Side-chain variants of a minibinder against a DUF2087 domain-containing protein

The starting design was a 91-residue minibinder that laid its second and third helices, and the loop between them, against a DUF2087 domain-containing protein from Streptomycetaceae. All structures and effects described here came from computational prediction, and none was measured.

Target sequence: MFAAGQSRAEQVVAGRGVEAFFRDGRLTSVPRKPGRREELLAHLTRTLFTEGRPYTEREVNDTIRTVHEDCSALRRHLVEGGFLARTKDGSSYHRVR

Starting design: SKIEKVEKKLVEIMRALGMSEDDARKAAGRLAENYESLKSSPGGAEDFAKKVAWLLAMIIKGRISKLSEERKREVAKLVRELVPLLEELEQ

Modelled complex:
Amino acid sequence: MFAAGQSRAEQVVAGRGVEAFFRDGRLTSVPRKPGRREELLAHLTRTLFTEGRPYTEREVNDTIRTVHEDCSALRRHLVEGGFLARTKDGSSYHRVR
Amino acid sequence: SKIEKVEKKLVEIMRALGMSEDDARKAAGRLAENYESLKSSPGGAEDFAKKVAWLLAMIIKGRISKLSEERKREVAKLVRELVPLLEELEQ
Repeated sequence: MFAAGQSRAEQVVAGRGVEAFFRDGRLTSVPRKPGRREELLAHLTRTLFTEGRPYTEREVNDTIRTVHEDCSALRRHLVEGGFLARTKDGSSYHRVR
Repeated sequence: SKIEKVEKKLVEIMRALGMSEDDARKAAGRLAENYESLKSSPGGAEDFAKKVAWLLAMIIKGRISKLSEERKREVAKLVRELVPLLEELEQ
């Protein structure tokens, strides 16, 4: 039933579940389960990005790299999940939620 | 430079928390590189300071229970010394 990092409604509400994905401030894994991934991505967005500030793709990548080396995958997840929005030409990103 | 002072203080804090020197230097170095890419944008230094505070809070949370009271006081002192250094970056 349970695996390390697996999301449940109670853990999502409590918010402590995201700490299980980090060691010394770096992601040790990105959960494959959509609910747990959503929880992680929401947390990352709130901590790494500021509303009202545009970011270049390089700035997004460098910001993510402070917590995870594979920044391309996380950036893609953040955009696909609606946490960051990219302009049509891909020149800038901004925090949505 | 101002960022070098911050980087050095971050290493001191991470070492006091029990991180190896290699891990502490790598983590602080990644943050210093992030600052360099952000500093030319308005609000970039404030952005950076928030991320540093968050990151340290996570590392402290994961390691504080393993520290002696003496080491906890050392970490607290070093964190207080970091604050004015971050403020210098924001100017």

Binder helix 2 ran along the target helix bearing E59, D62 and T66. Helix 3 stretched from target T50, R53 and Y55, which met binder D47, past target T47 and F22, to target E19 and D24, which formed salt bridges with binder K61 and R63. Each variant was made from, and compared with, the best design at that point, called the working design.

The first variant, K61T, replaced the helix 3 lysine that lay against target E19 and paired with its charge. It was about as good a predicted binder as the start. Threonine only grazed E19. Elsewhere, binder N34 gained a hydrogen bond to target T63, while binder S37 lost its hydrogen bond to target D62 and binder D47 its salt bridge to target R53. The lysine appeared to contribute little, though it was left in place.

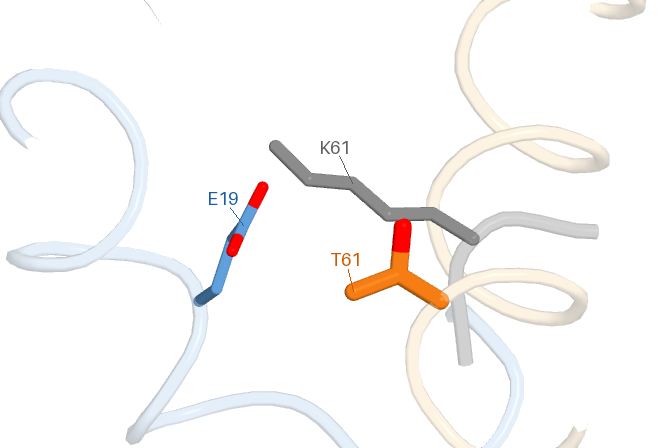
K61T beside target E19, with the old side chain in gray, the new one in orange and the target residue in blue. Here and below, any dashes link polar atoms that lie close in one sampled model; only those that persist from model to model count as bonds in the text.

K61H put histidine in place of the same partner of target E19. Predicted binding was again essentially unchanged, and the mutation was not kept. Histidine made no lasting contact with the target, and binder D47 again lost its salt bridge. Both results suggested that the charge pair with E19 was dispensable.

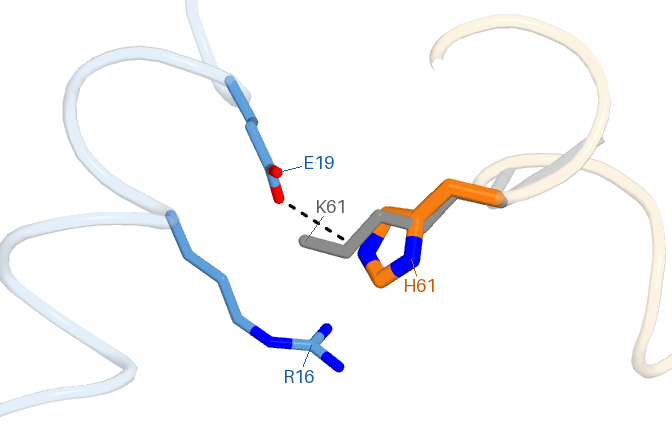
K61H with target R16 and E19.

L31F enlarged a helix 2 leucine that rested on target T66. This variant was expected to be neither a stronger nor a weaker binder, so the start remained the working design. Phenylalanine found no steady partner, the binder shifted on the target, and the salt bridge from binder D47 disappeared. The leucine contact was probably a minor one.

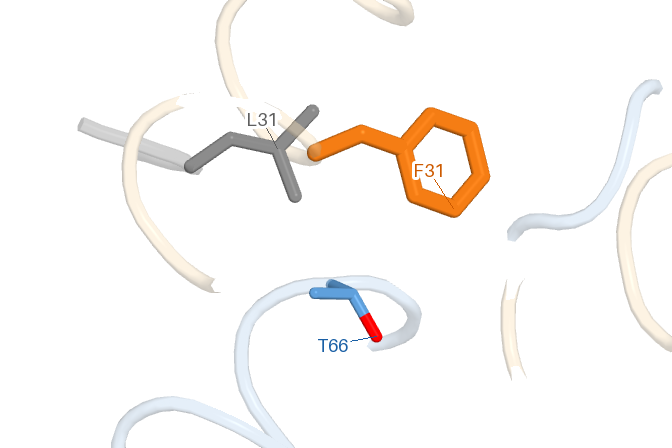
L31F near target T66.

R30L+S37A+R63M removed three polar side chains. Binder R30 had lain against the similarly charged target R26, S37 had hydrogen bonded to target D62, and R63 had paired with target D24. The result was a far poorer predicted binder and was set aside. It could not be placed reliably on the target. Losing several polar groups was a plausible cause, but their separate effects could not be distinguished.

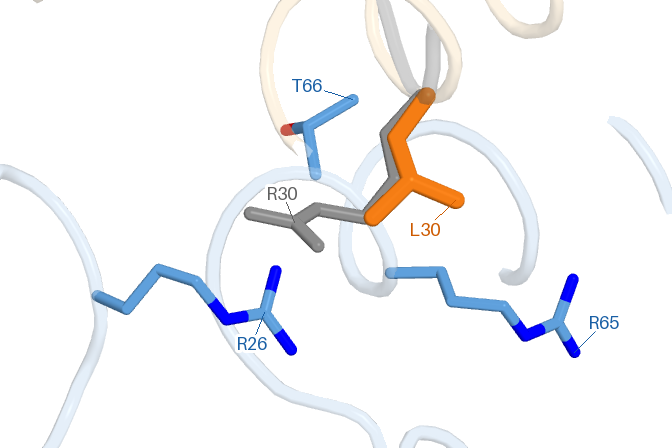
R30L with target R26, R65 and T66, the variant superimposed on the working design's pose.

E33K reversed the charge of a helix 2 residue that had no consistent contact with the target. The variant was expected to be a much stronger binder and became the working design. The lysine packed against target D62, although it also lay near the positive target R65. Binder N34 gained packing with D62 and a hydrogen bond to target T63, and binder R30 reached target T66. Exchanging a negative charge for a positive one beside D62 probably let helix 2 settle more closely against this acidic stretch.

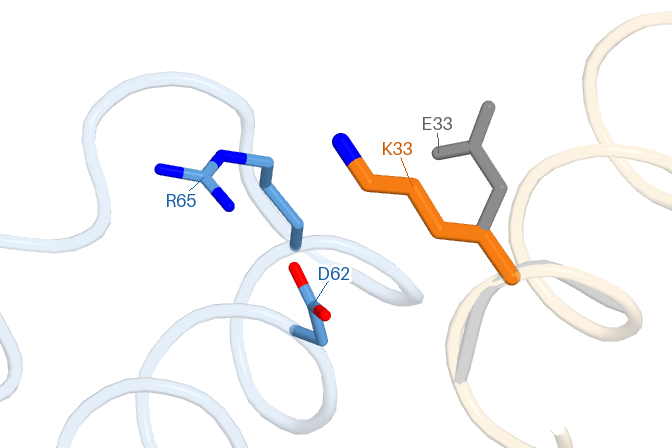
E33K with target D62 and R65, the earlier binder superimposed on the variant's pose.

N34L changed the neighboring asparagine, which now touched target D62, T63 and T66 and hydrogen bonded to T63. This gave a better predicted binder, and the mutation was carried forward. Leucine touched the same residues without the hydrogen bond. Binder S37 gained packing against D62, whereas R30 and L31 left target T66 and L38 lost a backbone hydrogen bond to target R53. The methyl groups of the two threonines may have suited leucine better than an amide, which is costly to strip of water.

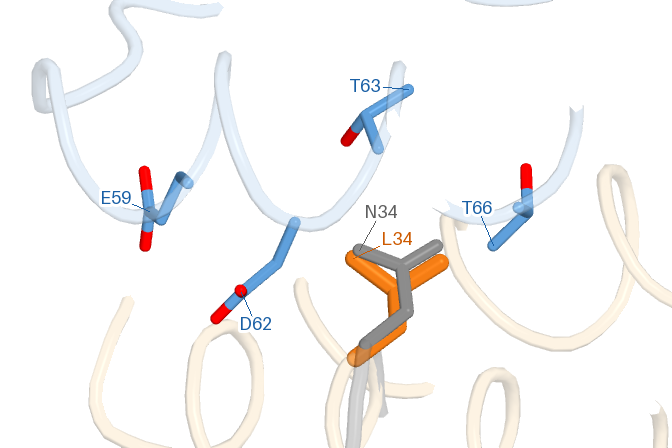
N34L among target E59, D62, T63 and T66.

S41K+W54N+I59N altered the loop and helix 3. Binder S41 had hydrogen bonded to target E59, W54 had covered target T47, L48 and V67, and I59 had leaned on target D24. The combination was expected to be a stronger binder and took over as the working design. K41 formed a salt bridge with E59 and a hydrogen bond to the backbone of target P54. N54 touched target T47 and bonded to its backbone, and N59 bonded to the backbone of target G25. Binder R30 also gained a bond to the backbone of target R65 and L31 returned to target T66, although binder D23 came near the like charge of target D24. The new backbone bonds may have outweighed the lost packing, but no single mutation could be credited.

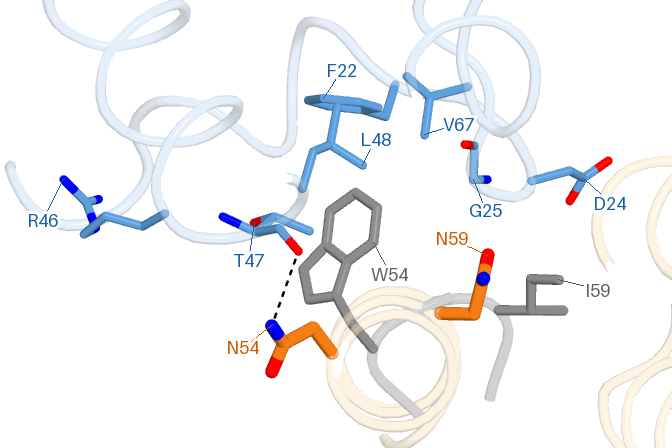
W54N and I59N with target F22, D24, G25, T47, L48 and V67.

N54D placed an acid where the binder's asparagine had touched target T47 and bonded to its backbone. Despite the similar shape, it was a far poorer predicted binder, and asparagine was retained. No dependable pose emerged. Aspartate cannot donate a hydrogen bond to a backbone carbonyl, and its charge was probably unwelcome beside a partly nonpolar surface that had accommodated tryptophan.

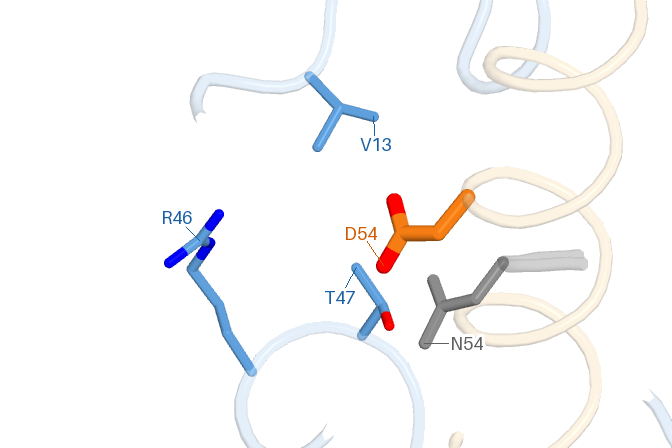
N54D with target V13, R46 and T47.

K41L exchanged the loop lysine that engaged target E59 and the backbone of target P54. The variant was expected to be a much weaker binder and was dropped. Leucine only brushed target R53, P54 and E59. Binder R30 and P42 lost their hydrogen bonds to target R65 and R53, and binder K51 no longer packed against target Y55. The position seemed to need a polar group able to bond with E59.

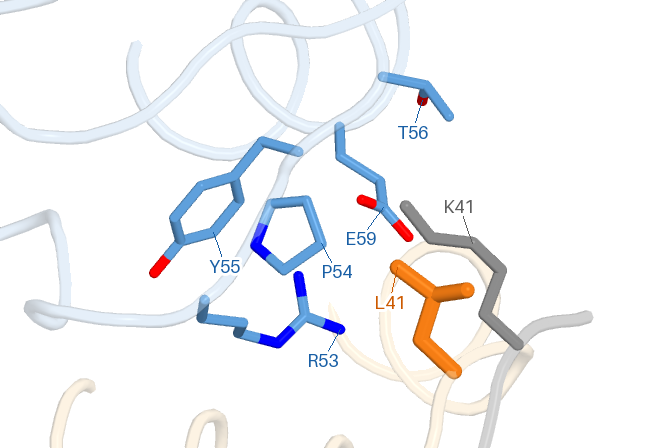
K41L with target R53, P54, Y55, T56 and E59.

K41Y+D47A+K50L replaced that same lysine along with two helix 3 residues. Binder D47 had hydrogen bonded to target T50 and Y55 and paired with target R53, while K50 had scarcely reached T50. A far poorer predicted binder resulted, leaving the working design unchanged. Its position on the target was uncertain. Disturbing two adjacent sets of polar contacts probably contributed, though the loss could not be divided among the mutations.

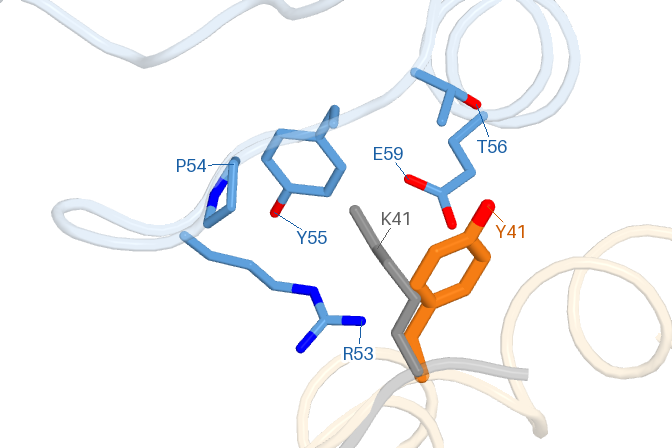
K41Y with target R53, P54, Y55, T56 and E59, the variant overlaid on the working design's pose.

D47A alone removed the carboxylate held among target T50, R53 and Y55. It was expected to be a much weaker binder and was not adopted. This mutation was enough by itself to leave the binder without a reliable pose. Since the first three variants had lost the salt bridge to R53 at little cost, the aspartate's hydrogen bonds and packing were probably its more important contribution.

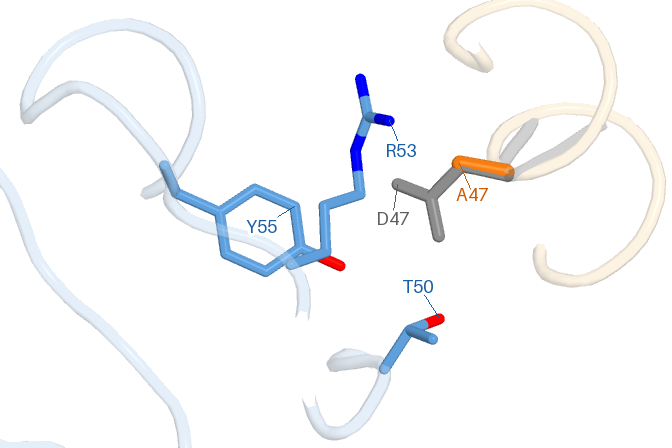
D47A with target T50, R53 and Y55, the variant overlaid on the working design's pose.

P42Y substituted the binder's loop proline, whose backbone hydrogen bonded to target R53. The variant was a far poorer predicted binder, so proline stayed. With no trustworthy pose, there were no contacts to explain the result. Proline restricts the backbone and may have held the loop in a suitable shape, and a bulky ring may also have been hard to fit.

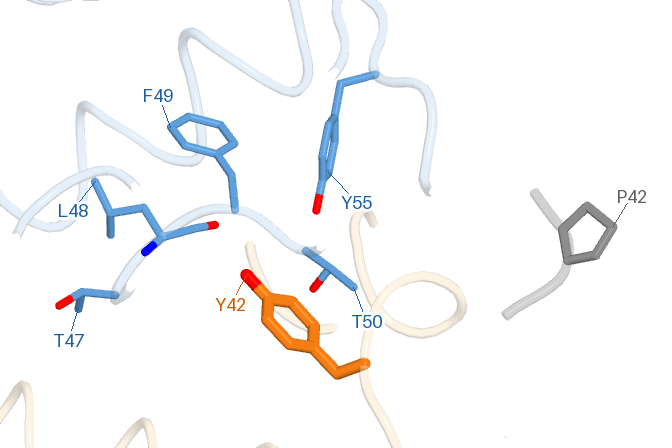
P42Y with target T47, L48, F49, T50 and Y55, the variant superimposed on the working design's pose.

P42E introduced glutamate at the same site of backbone bonding to target R53. It was expected to be a weaker binder and was also set aside, though the decline was smaller than with tyrosine. The backbone bond survived, but binder R30 lost its bond to target R65 and binder L38 its packing against target Y55. This was consistent with proline shaping the loop and so helping to position helix 2.

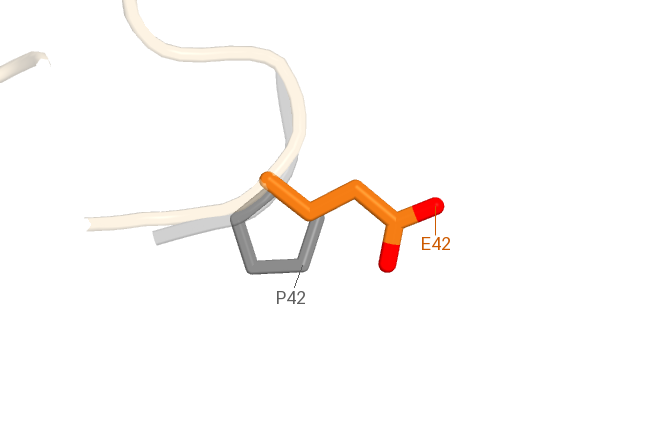
P42E in the binder, with no target residue near enough to be drawn.

R30E reversed the charge of the helix 2 arginine that lay against target R26 and bonded to the backbone of target R65. The outcome was a far poorer predicted binder, and arginine was kept. No convincing pose was found, even though an acid might have seemed suited to two nearby target arginines. The long reach and hydrogen bond donors of binder R30 apparently counted for more than the repulsion.

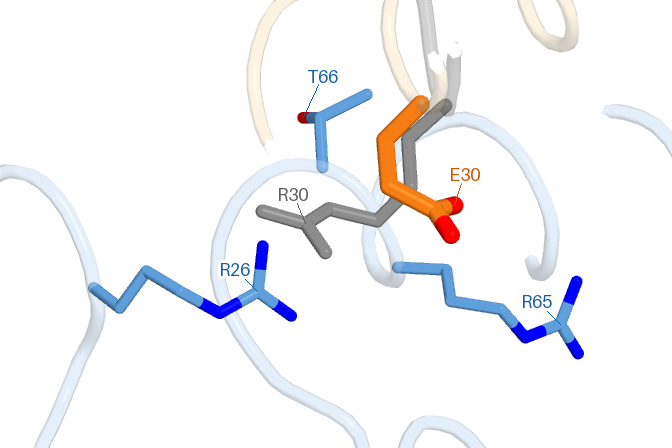
R30E with target R26, R65 and T66.

R30S+L34Y+R63H changed that arginine again, together with the leucine lying on target D62, T63 and T66 and the arginine paired with target D24. This variant was expected to be a much weaker binder and went no further. Its placement could not be established. Serine was probably too short to replace arginine, and tyrosine may have crowded the target helix, but none of the three mutations was tested alone.

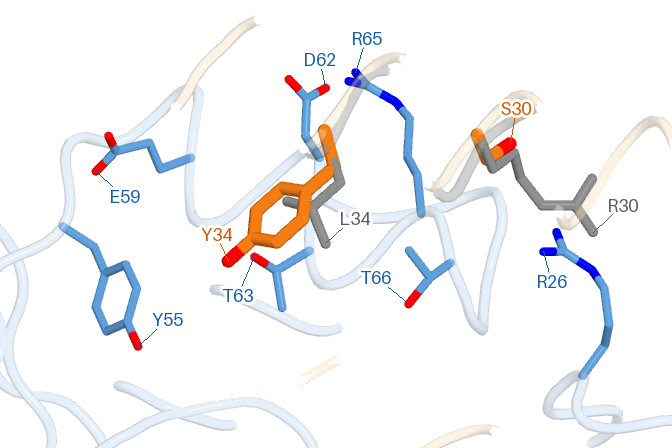
L34Y and R30S with target R26, D62, T63, R65 and T66, the variant overlaid on the working design's pose.

G44D+N54F+M58S fell entirely within helix 3. Binder G44 had only skimmed target R53, N54 had bonded to the backbone of target T47, and M58 had packed against target F22, G25 and H43. Together they made a far poorer predicted binder, which was rejected. In a shifted pose, D44 paired with R53 and F54 lay against target F22, T47, L48 and V67, while S58 hardly reached G25. Binder K50 bonded to the backbone of target R46, but K41 and K50 approached the like charges of target R53 and R95. Binder R30 lost its bond to target R65, and L38 its packing on target Y55. The added contacts seemingly failed to offset the lost methionine packing and hydrogen bonds, though no one mutation could be blamed.

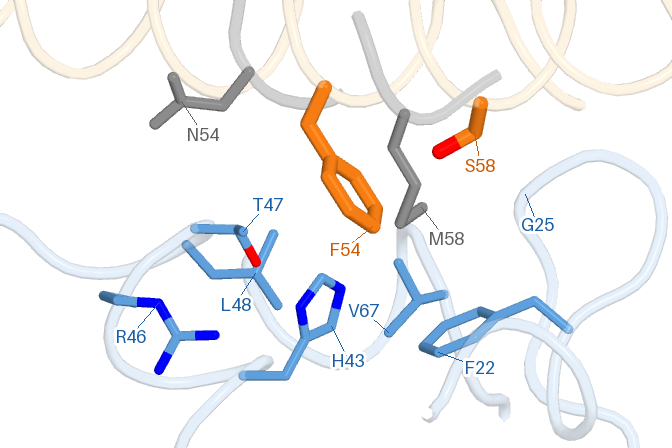
N54F and M58S with target F22, G25, H43, T47, L48 and V67.

K41S restored the starting serine in place of the lysine that bonded to target E59 and P54. It was about as good a predicted binder as the working design, which kept its lysine. Serine hydrogen bonded to E59, suggesting that a polar contact sufficed without a positive charge. By inference, the earlier gain from S41K+W54N+I59N owed more to one or both asparagines.

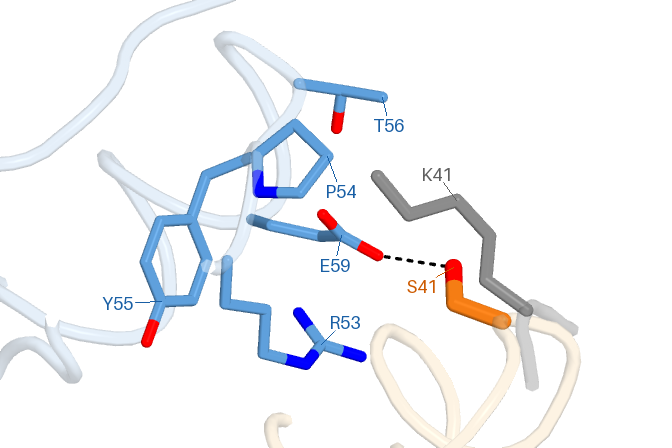
K41S with target R53, P54, Y55, T56 and E59.

K41G+N54W+N59V replaced the binder side chains that bonded to the target backbone at P54, T47 and G25, the first of which also paired with target E59. The variant was expected to be a weaker binder and was not retained. Glycine made only glancing contact with target R53 and E59, tryptophan spread over target F22, H43, T47, L48 and V67, and valine rested on target D24. Binder L38 gained a backbone bond to target R53 and K61 packed against target E19, but binder R30 and K51 lost hydrogen bonds to target R65 and Y55. Broader nonpolar contact appeared not to repay the combined loss of polar bonds.

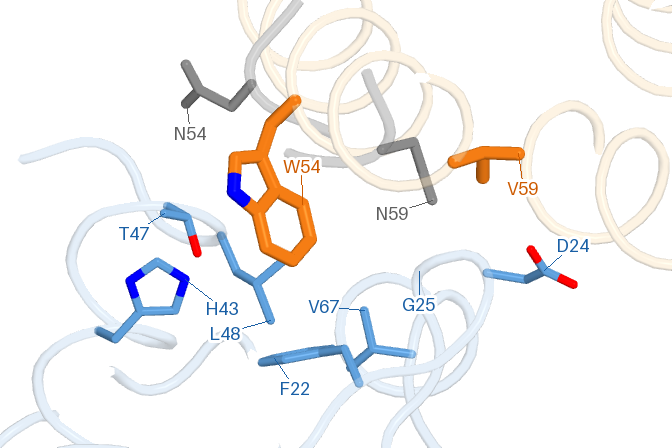
N54W and N59V with target F22, D24, G25, H43, T47, L48 and V67.

The best design overall was therefore E33K+N34L+S41K+W54N+I59N. It was a far better predicted binder than the start, and its interface was modelled with confidence.

Final design: SKIEKVEKKLVEIMRALGMSEDDARKAAGRLAKLYESLKSKPGGAEDFAKKVANLLAMNIKGRISKLSEERKREVAKLVRELVPLLEELEQ

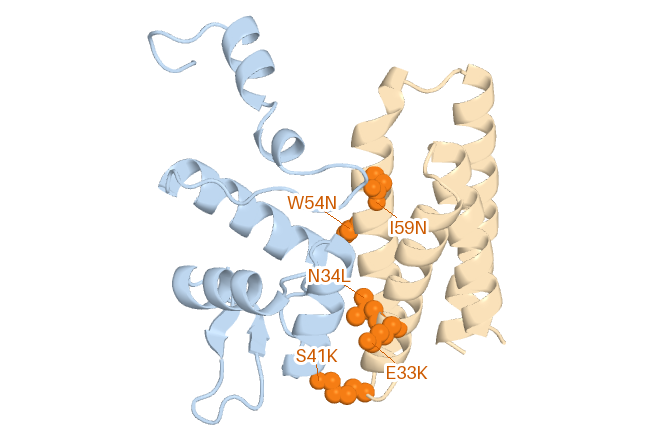
The whole final complex, with the target in pale blue, the binder in pale orange and the side chains that differ from the start as orange spheres.

Taken together, the predictions favored a largely polar interface with a few well-fitted nonpolar contacts. On binder helix 2, they favored arginine at position 30 reaching the backbone of target R65, lysine over glutamate at 33 beside target D62, and leucine at 34 against target T63 and T66. In the loop, they favored a hydrogen bond donor at 41 for target E59, either lysine or serine, followed by proline at 42. On helix 3, they favored aspartate at 47 among target T50, R53 and Y55. Asparagines at 54 and 59, bonding to the target backbone, and methionine at 58, against target F22 and H43, were also preferred, although that evidence came mostly from combined mutations. Binder positions 31 and 61 tolerated the substitutions tried. The changes to avoid, by these predictions, were an acid at 30 or 54, a nonpolar residue at 41, replacement of the loop proline, and removal of the carboxylate at 47.